User: Which surface of the DUF952 domain-containing protein from Alphaproteobacteria does this minibinder cover?

Target: MTTKTAFRLATPDRWSEVMAAGSFAGDPHDVADGFIHLSAADQVEGTLVKHYNDHERLLLVEIDLSALGETVVWEKSRGGALFPHVYGEIPVSAVRGMRHVRRNEEGDWILPADLESRS

Starting binder: SEEARERRRLRVKFFKAFFERMEDVESVDDALPVINLLYRMAEELGDVDLVKRIYESFIRRLREMEERGSSKEAALRLLFRFMLELRKAFARQ

Model: It covers the target helix bearing W15, S16, M19 and A20, and neighbouring strands bearing L59, M98 and H100. The binder presents its first and fourth helices to this surface. All structures and binding effects here are computed predictions, not laboratory measurements.

User: Is binding diminished in the binder mutant with K to Q at position 72 and R to Q at position 87?

Model: No, predicted binding is enhanced, making this the current lead. Both swaps sit in helix 4, where position 72 has no steady target contact before or after. Glutamine at 87 keeps arginine's hydrogen bond to the target's M19 backbone and its contact with target V92, and also nestles against M19. Binder E73 gains a salt bridge to target R118. The shorter, neutral side chain may fit better, but neither swap is tested alone.

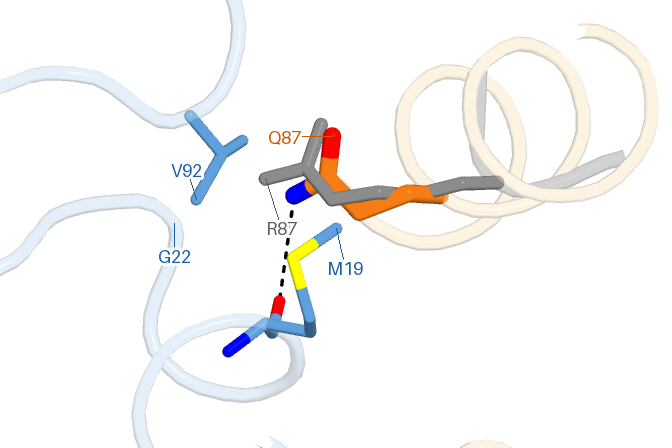
R to Q at position 87, with the old side chain gray, the new one orange, and target M19, G22 and V92 blue. Each close-up shows one of several predicted models, with close polar atoms joined by dashes; some don't hold up in repeat predictions, and the text doesn't count them.

User: Assess whether F to I at position 19 damages binding.

Model: It doesn't; modelled binding improves, and this becomes the current lead. In helix 1, isoleucine gives up the ring's contacts with target P12 and S16 but keeps W15, L59, M98 and the backbone hydrogen bond to H100. Salt bridges appear from binder K16 to target D13 and binder R77 to target E62. A smaller hydrophobic group may let both helices settle better.

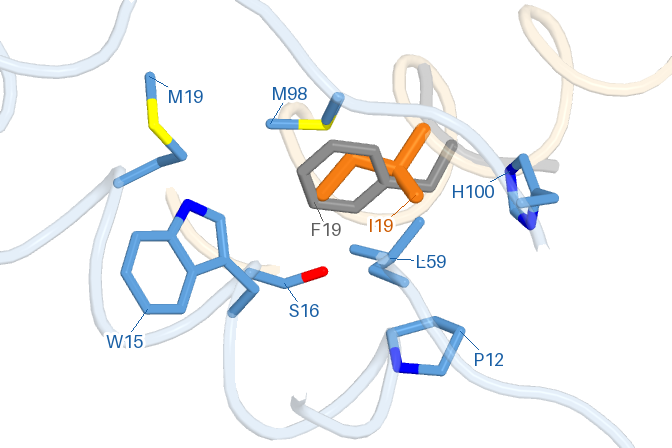
F to I at position 19, among target W15, L59, M98 and H100.

User: Does I to E at position 19, with E to D at position 23, reduce binding?

Model: Yes, it sharply reduces predicted binding, and the current lead stays. No reliable docking emerges, so the new contacts are unknown. Glutamate would put a charge against hydrophobic target W15 and L59, while the shorter aspartate might miss the salt bridges to target R57 and R102. Either could be responsible.

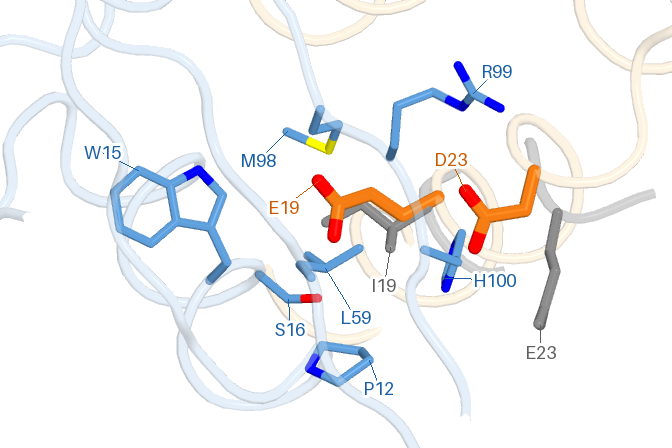
I to E at position 19 and E to D at position 23, overlaid on the earlier pose near target W15, L59 and H100.

User: Is binding diminished with F to R at position 15?

Model: Yes, greatly diminished in the prediction, so the swap is dropped. The phenylalanine in helix 1 lies across target S16, M19 and A20, whereas the mutant cannot be placed with confidence. That largely nonpolar patch probably offers little to compensate for burying a charge.

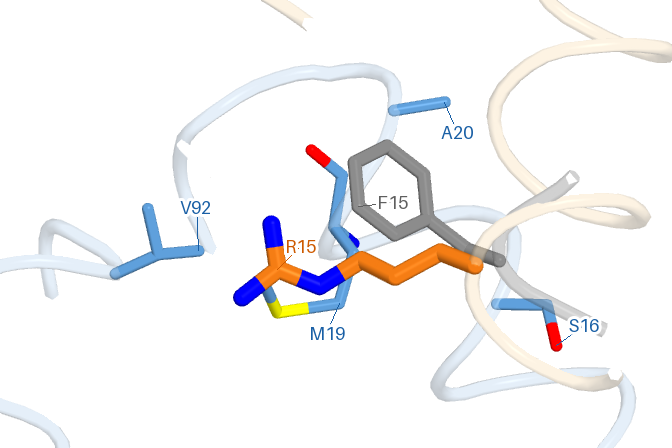
F to R at position 15, overlaid on the earlier pose beside target S16, M19 and A20.

User: Assess whether N to D at position 36, with F to V at position 80, damages binding.

Model: It doesn't; computed binding improves, and both swaps join the current lead. Position 36, in helix 2, makes no lasting target contact either way. Valine in helix 4 still meets target V95, G97 and M98, though no longer R96. Binder I19 loses target M98, and binder E23 its bridge to target R57. A compact side chain may suit the strand, but the contacts don't explain the gain or assign credit.

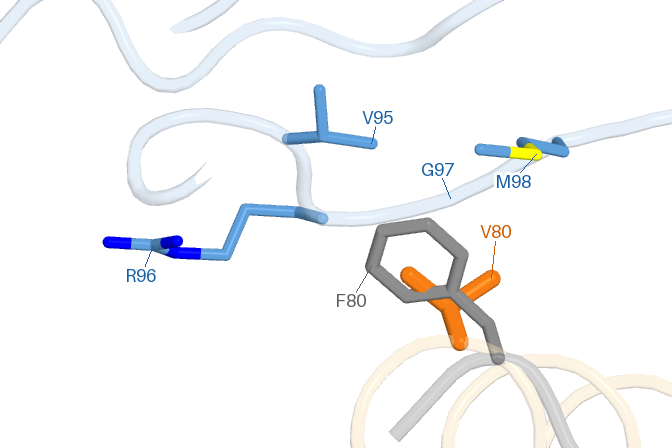
F to V at position 80, against target V95, R96, G97 and M98.

User: Does I to F at position 19, with V to Q at position 80, reduce binding?

Model: Yes, it is predicted to, and neither swap is kept. Phenylalanine regains target P12, S16 and M98, but binder K16 loses its bridge to target D13. Glutamine hydrogen-bonds to the target's M98 backbone while leaving V95 and G97. Those additions may not repay the lost salt bridge and nonpolar fit.

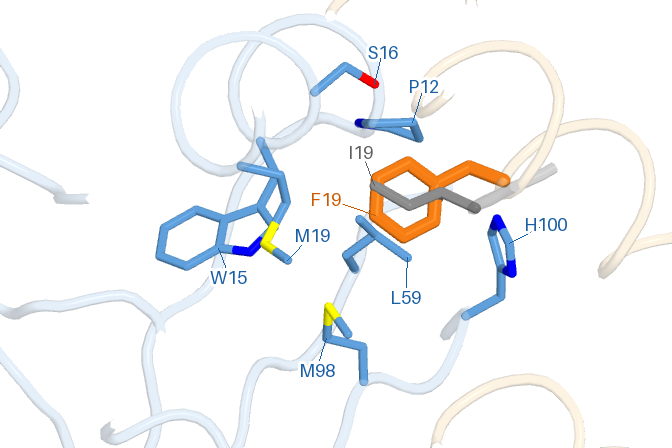
I to F at position 19, among target P12, W15, S16, L59 and M98.

User: Is binding diminished with E to D at position 20 and E to R at position 73?

Model: No, predicted binding is about the same, so the current lead stands. Position 20 only grazes the target with either acid. In helix 4, E73 pairs with target R118 but sits near the like-charged D114; arginine pairs with D114 instead, plausibly an even trade.

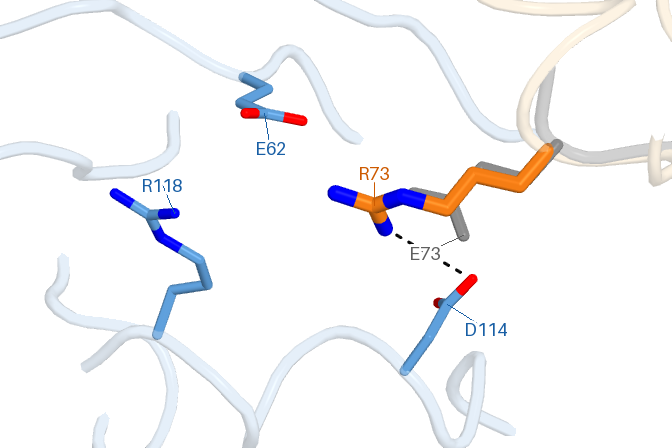
E to R at position 73, near target E62, D114 and R118.

User: Assess whether R to Y at position 77, with Q to K at position 87, damages binding.

Model: It does; modelled binding suffers badly, and the mutant is set aside. Tyrosine merely brushes target R96, losing arginine's hydrogen bond to that backbone and its salt bridge to target E62. Lysine keeps target V92 but leaves M19. Loosening helix 4 at both places may explain the drop.

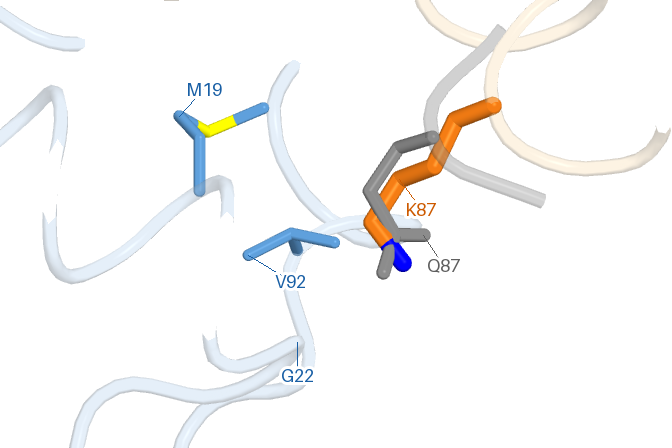
Q to K at position 87, near target M19, G22 and V92.

User: Does E to Q at position 73, with Q to N at position 87, reduce binding?

Model: Yes, expected binding falls, leaving the current lead unchanged. Glutamine at 73 touches target D114 but has no bridge to R118. Asparagine, a carbon shorter than glutamine, loses target M19 and scarcely reaches V92. Since position 73 seems to tolerate charge reversal, lost reach at 87 is the likelier cause.

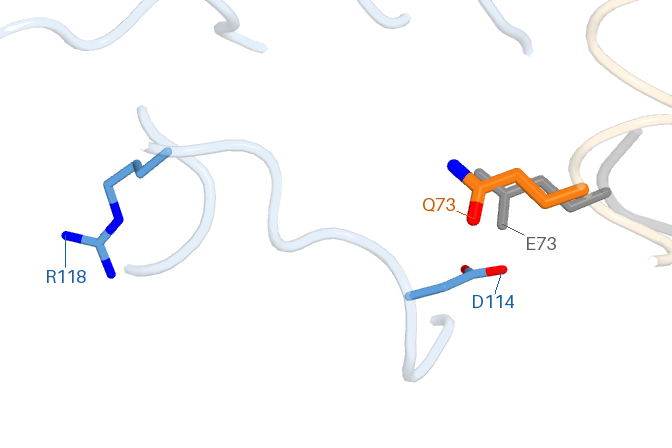
E to Q at position 73, beside target D114 and R118.

User: Is binding diminished with F to L at position 15 and E to L at position 20?

Model: Yes, predicted binding is severely diminished, and both swaps are discarded. Leucine at 15 only skims target M19, where the ring covers S16, M19 and A20. Position 20 loses its faint touch on target H100, and the binder shifts. Hydrophobicity alone seems insufficient at 15, although that swap isn't isolated.

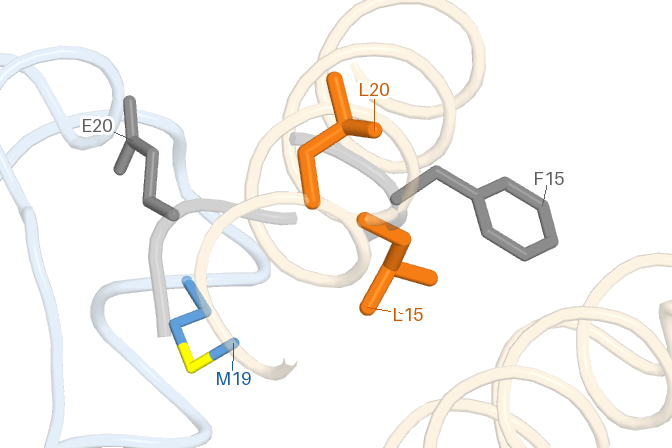
F to L at position 15 and E to L at position 20, with target M19 and the old binder overlaid on the new pose.

User: Assess whether E to S at position 73 damages binding.

Model: It doesn't; computed binding is stable, and the current lead keeps glutamate. Serine makes only glancing contact with target R99 and D114. Losing the attraction to target R118 may be offset by escaping repulsion from D114, or this position may simply contribute little.

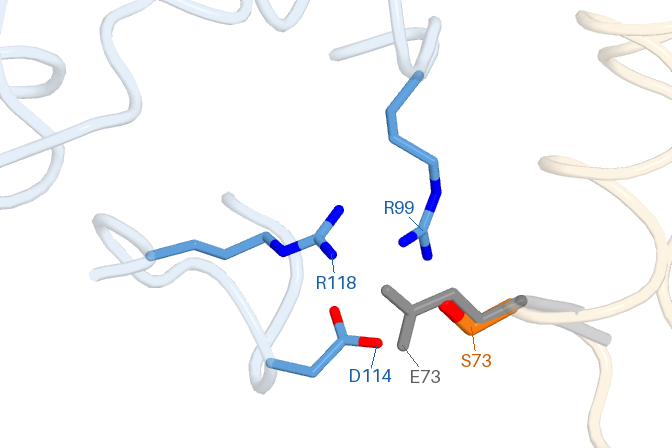
E to S at position 73, near target R99, D114 and R118.

User: Does F to H at position 15 reduce binding?

Model: Yes, it reduces predicted binding, so phenylalanine stays. Histidine covers the same target S16, M19 and A20, but binder K16 loses its backbone hydrogen bond to target S16, and binder V80 leaves target V95. A smaller, more polar ring appears to be only a partial substitute.

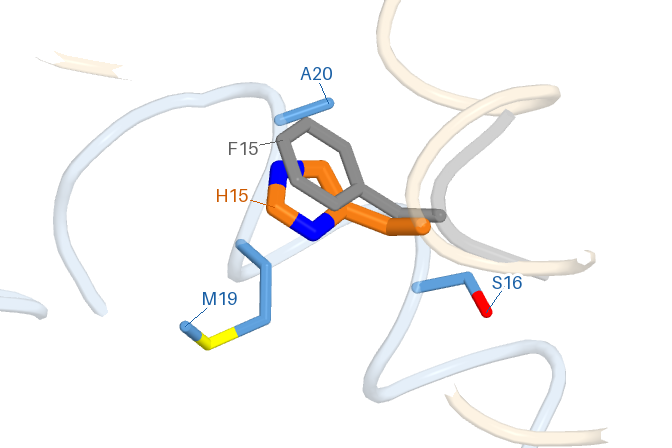
F to H at position 15, against target S16, M19 and A20.

User: Is binding diminished with I to V at position 19 and Q to T at position 87?

Model: Yes, modelled binding is diminished, and neither swap carries forward. Valine keeps target L59 and the backbone bond to H100 but exchanges W15 for P12. Threonine has no steady hold on target M19 or V92. Both side chains may be too short, though their effects can't be separated.

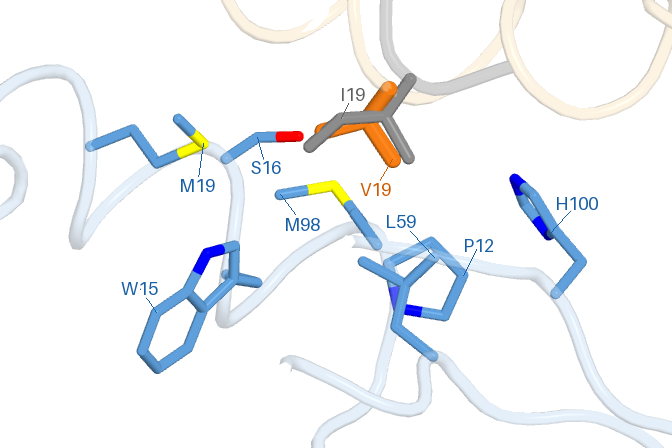
I to V at position 19, among target P12, W15, L59 and H100.

User: Assess whether F to R at position 15, with E to D at position 73, damages binding.

Model: It does; predicted binding suffers heavily, and the current lead remains. There is no trustworthy arrangement from which to read contacts. Arginine at 15 is similarly disruptive alone, so removing the ring from target S16, M19 and A20 in favor of a charge is probably explanation enough.

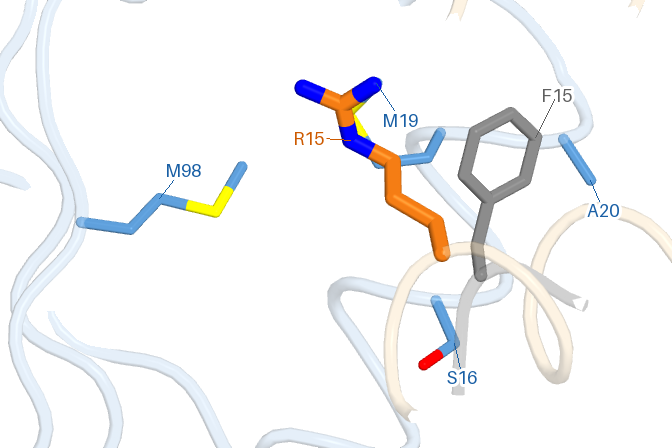
F to R at position 15, overlaid on the earlier pose near target S16, M19, A20 and M98.

User: Does F to M at position 15, with M to F at position 83, reduce binding?

Model: Yes, computed binding drops steeply, and the pair is rejected. Methionine at 15 retains the ring's target partners, while phenylalanine in helix 4 keeps target M19 but loses M98. Binder V12 also leaves target S16 and E17. Both swapped positions meet target M19, so exchanging flat and flexible groups may spoil their joint fit.

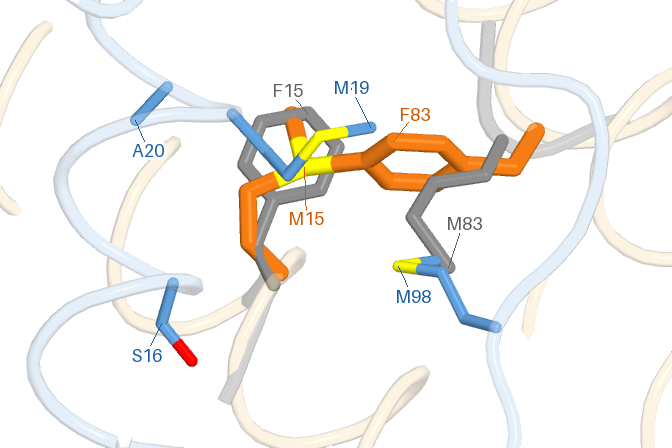
F to M at position 15 and M to F at position 83, with target S16, M19, A20 and M98.

User: Is binding diminished with L to I at position 76 and Q to R at position 87?

Model: Yes, expected binding is much diminished, so the current lead holds. Isoleucine touches target R99 as leucine does. Arginine replaces glutamine's packing against target M19 and V92 with hydrogen bonds to the target backbone at M19, A20 and A21. Meanwhile binder V12 loses target S16, E17 and A20. The lost packing may outweigh the new bonds, and either swap could be involved.

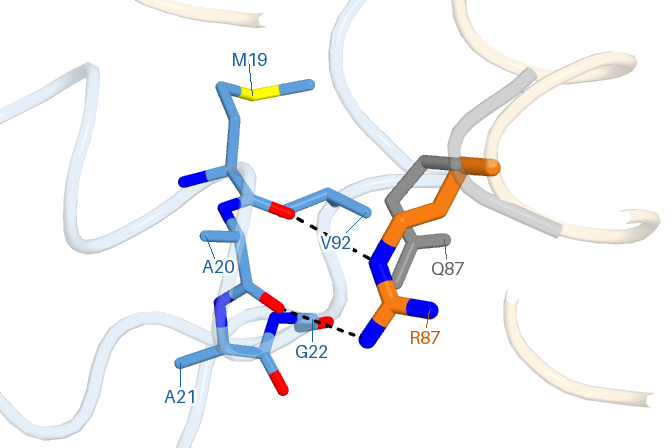
Q to R at position 87, near target M19, A20, A21 and V92.

User: Assess whether L to P at position 84 damages binding.

Model: It does; predicted binding suffers greatly, and leucine is retained. Leucine rests on target V92, whereas proline meets S93, and binder Q87 loses target M19. Proline lacks the backbone hydrogen needed for helical bonding, so it probably distorts helix 4.

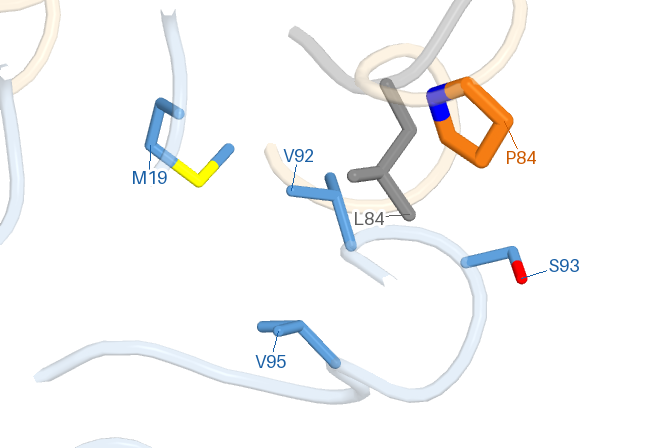
L to P at position 84, near target M19, V92, S93 and V95.

User: Which design is best overall, and what does this target want from a binder?

Model: The current lead is best, with far better predicted binding than the start. It carries F to I at position 19, N to D at position 36, K to Q at position 72, F to V at position 80 and R to Q at position 87.

Final binder: SEEARERRRLRVKFFKAFIERMEDVESVDDALPVIDLLYRMAEELGDVDLVKRIYESFIRRLREMEERGSSQEAALRLLVRFMLELQKAFARQ

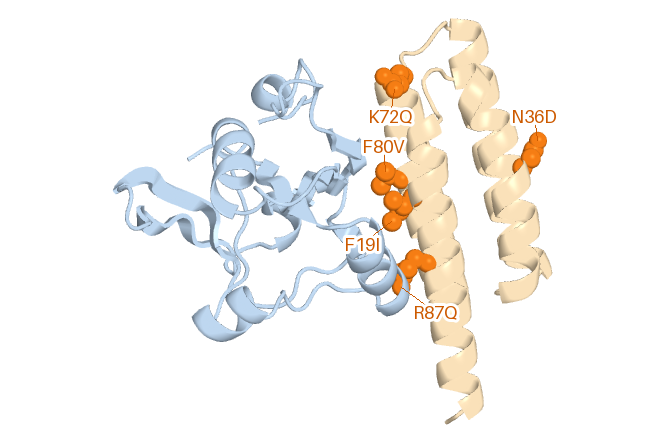
The final complex, with the target pale blue, the binder pale orange, and side chains that differ from the start as orange spheres.

In binder helix 1, the predictions favor phenylalanine at 15 across target S16, M19 and A20, and a medium-sized hydrophobic isoleucine at 19 against target W15 and L59. In helix 4, they favor compact valine at 80, flexible methionine at 83, leucine at 84 and a glutamine at 87 long enough to reach target M19 and V92, though the evidence for 80, 83 and 87 comes from paired swaps.

Around that core, the favored design pairs binder K16, E23 and R77 with target D13, R102 and E62 respectively, while binder position 73 tolerates different polar side chains. The predictions argue against charge on the nonpolar patches, replacing the phenylalanine at 15, shortening position 87 and putting proline at 84.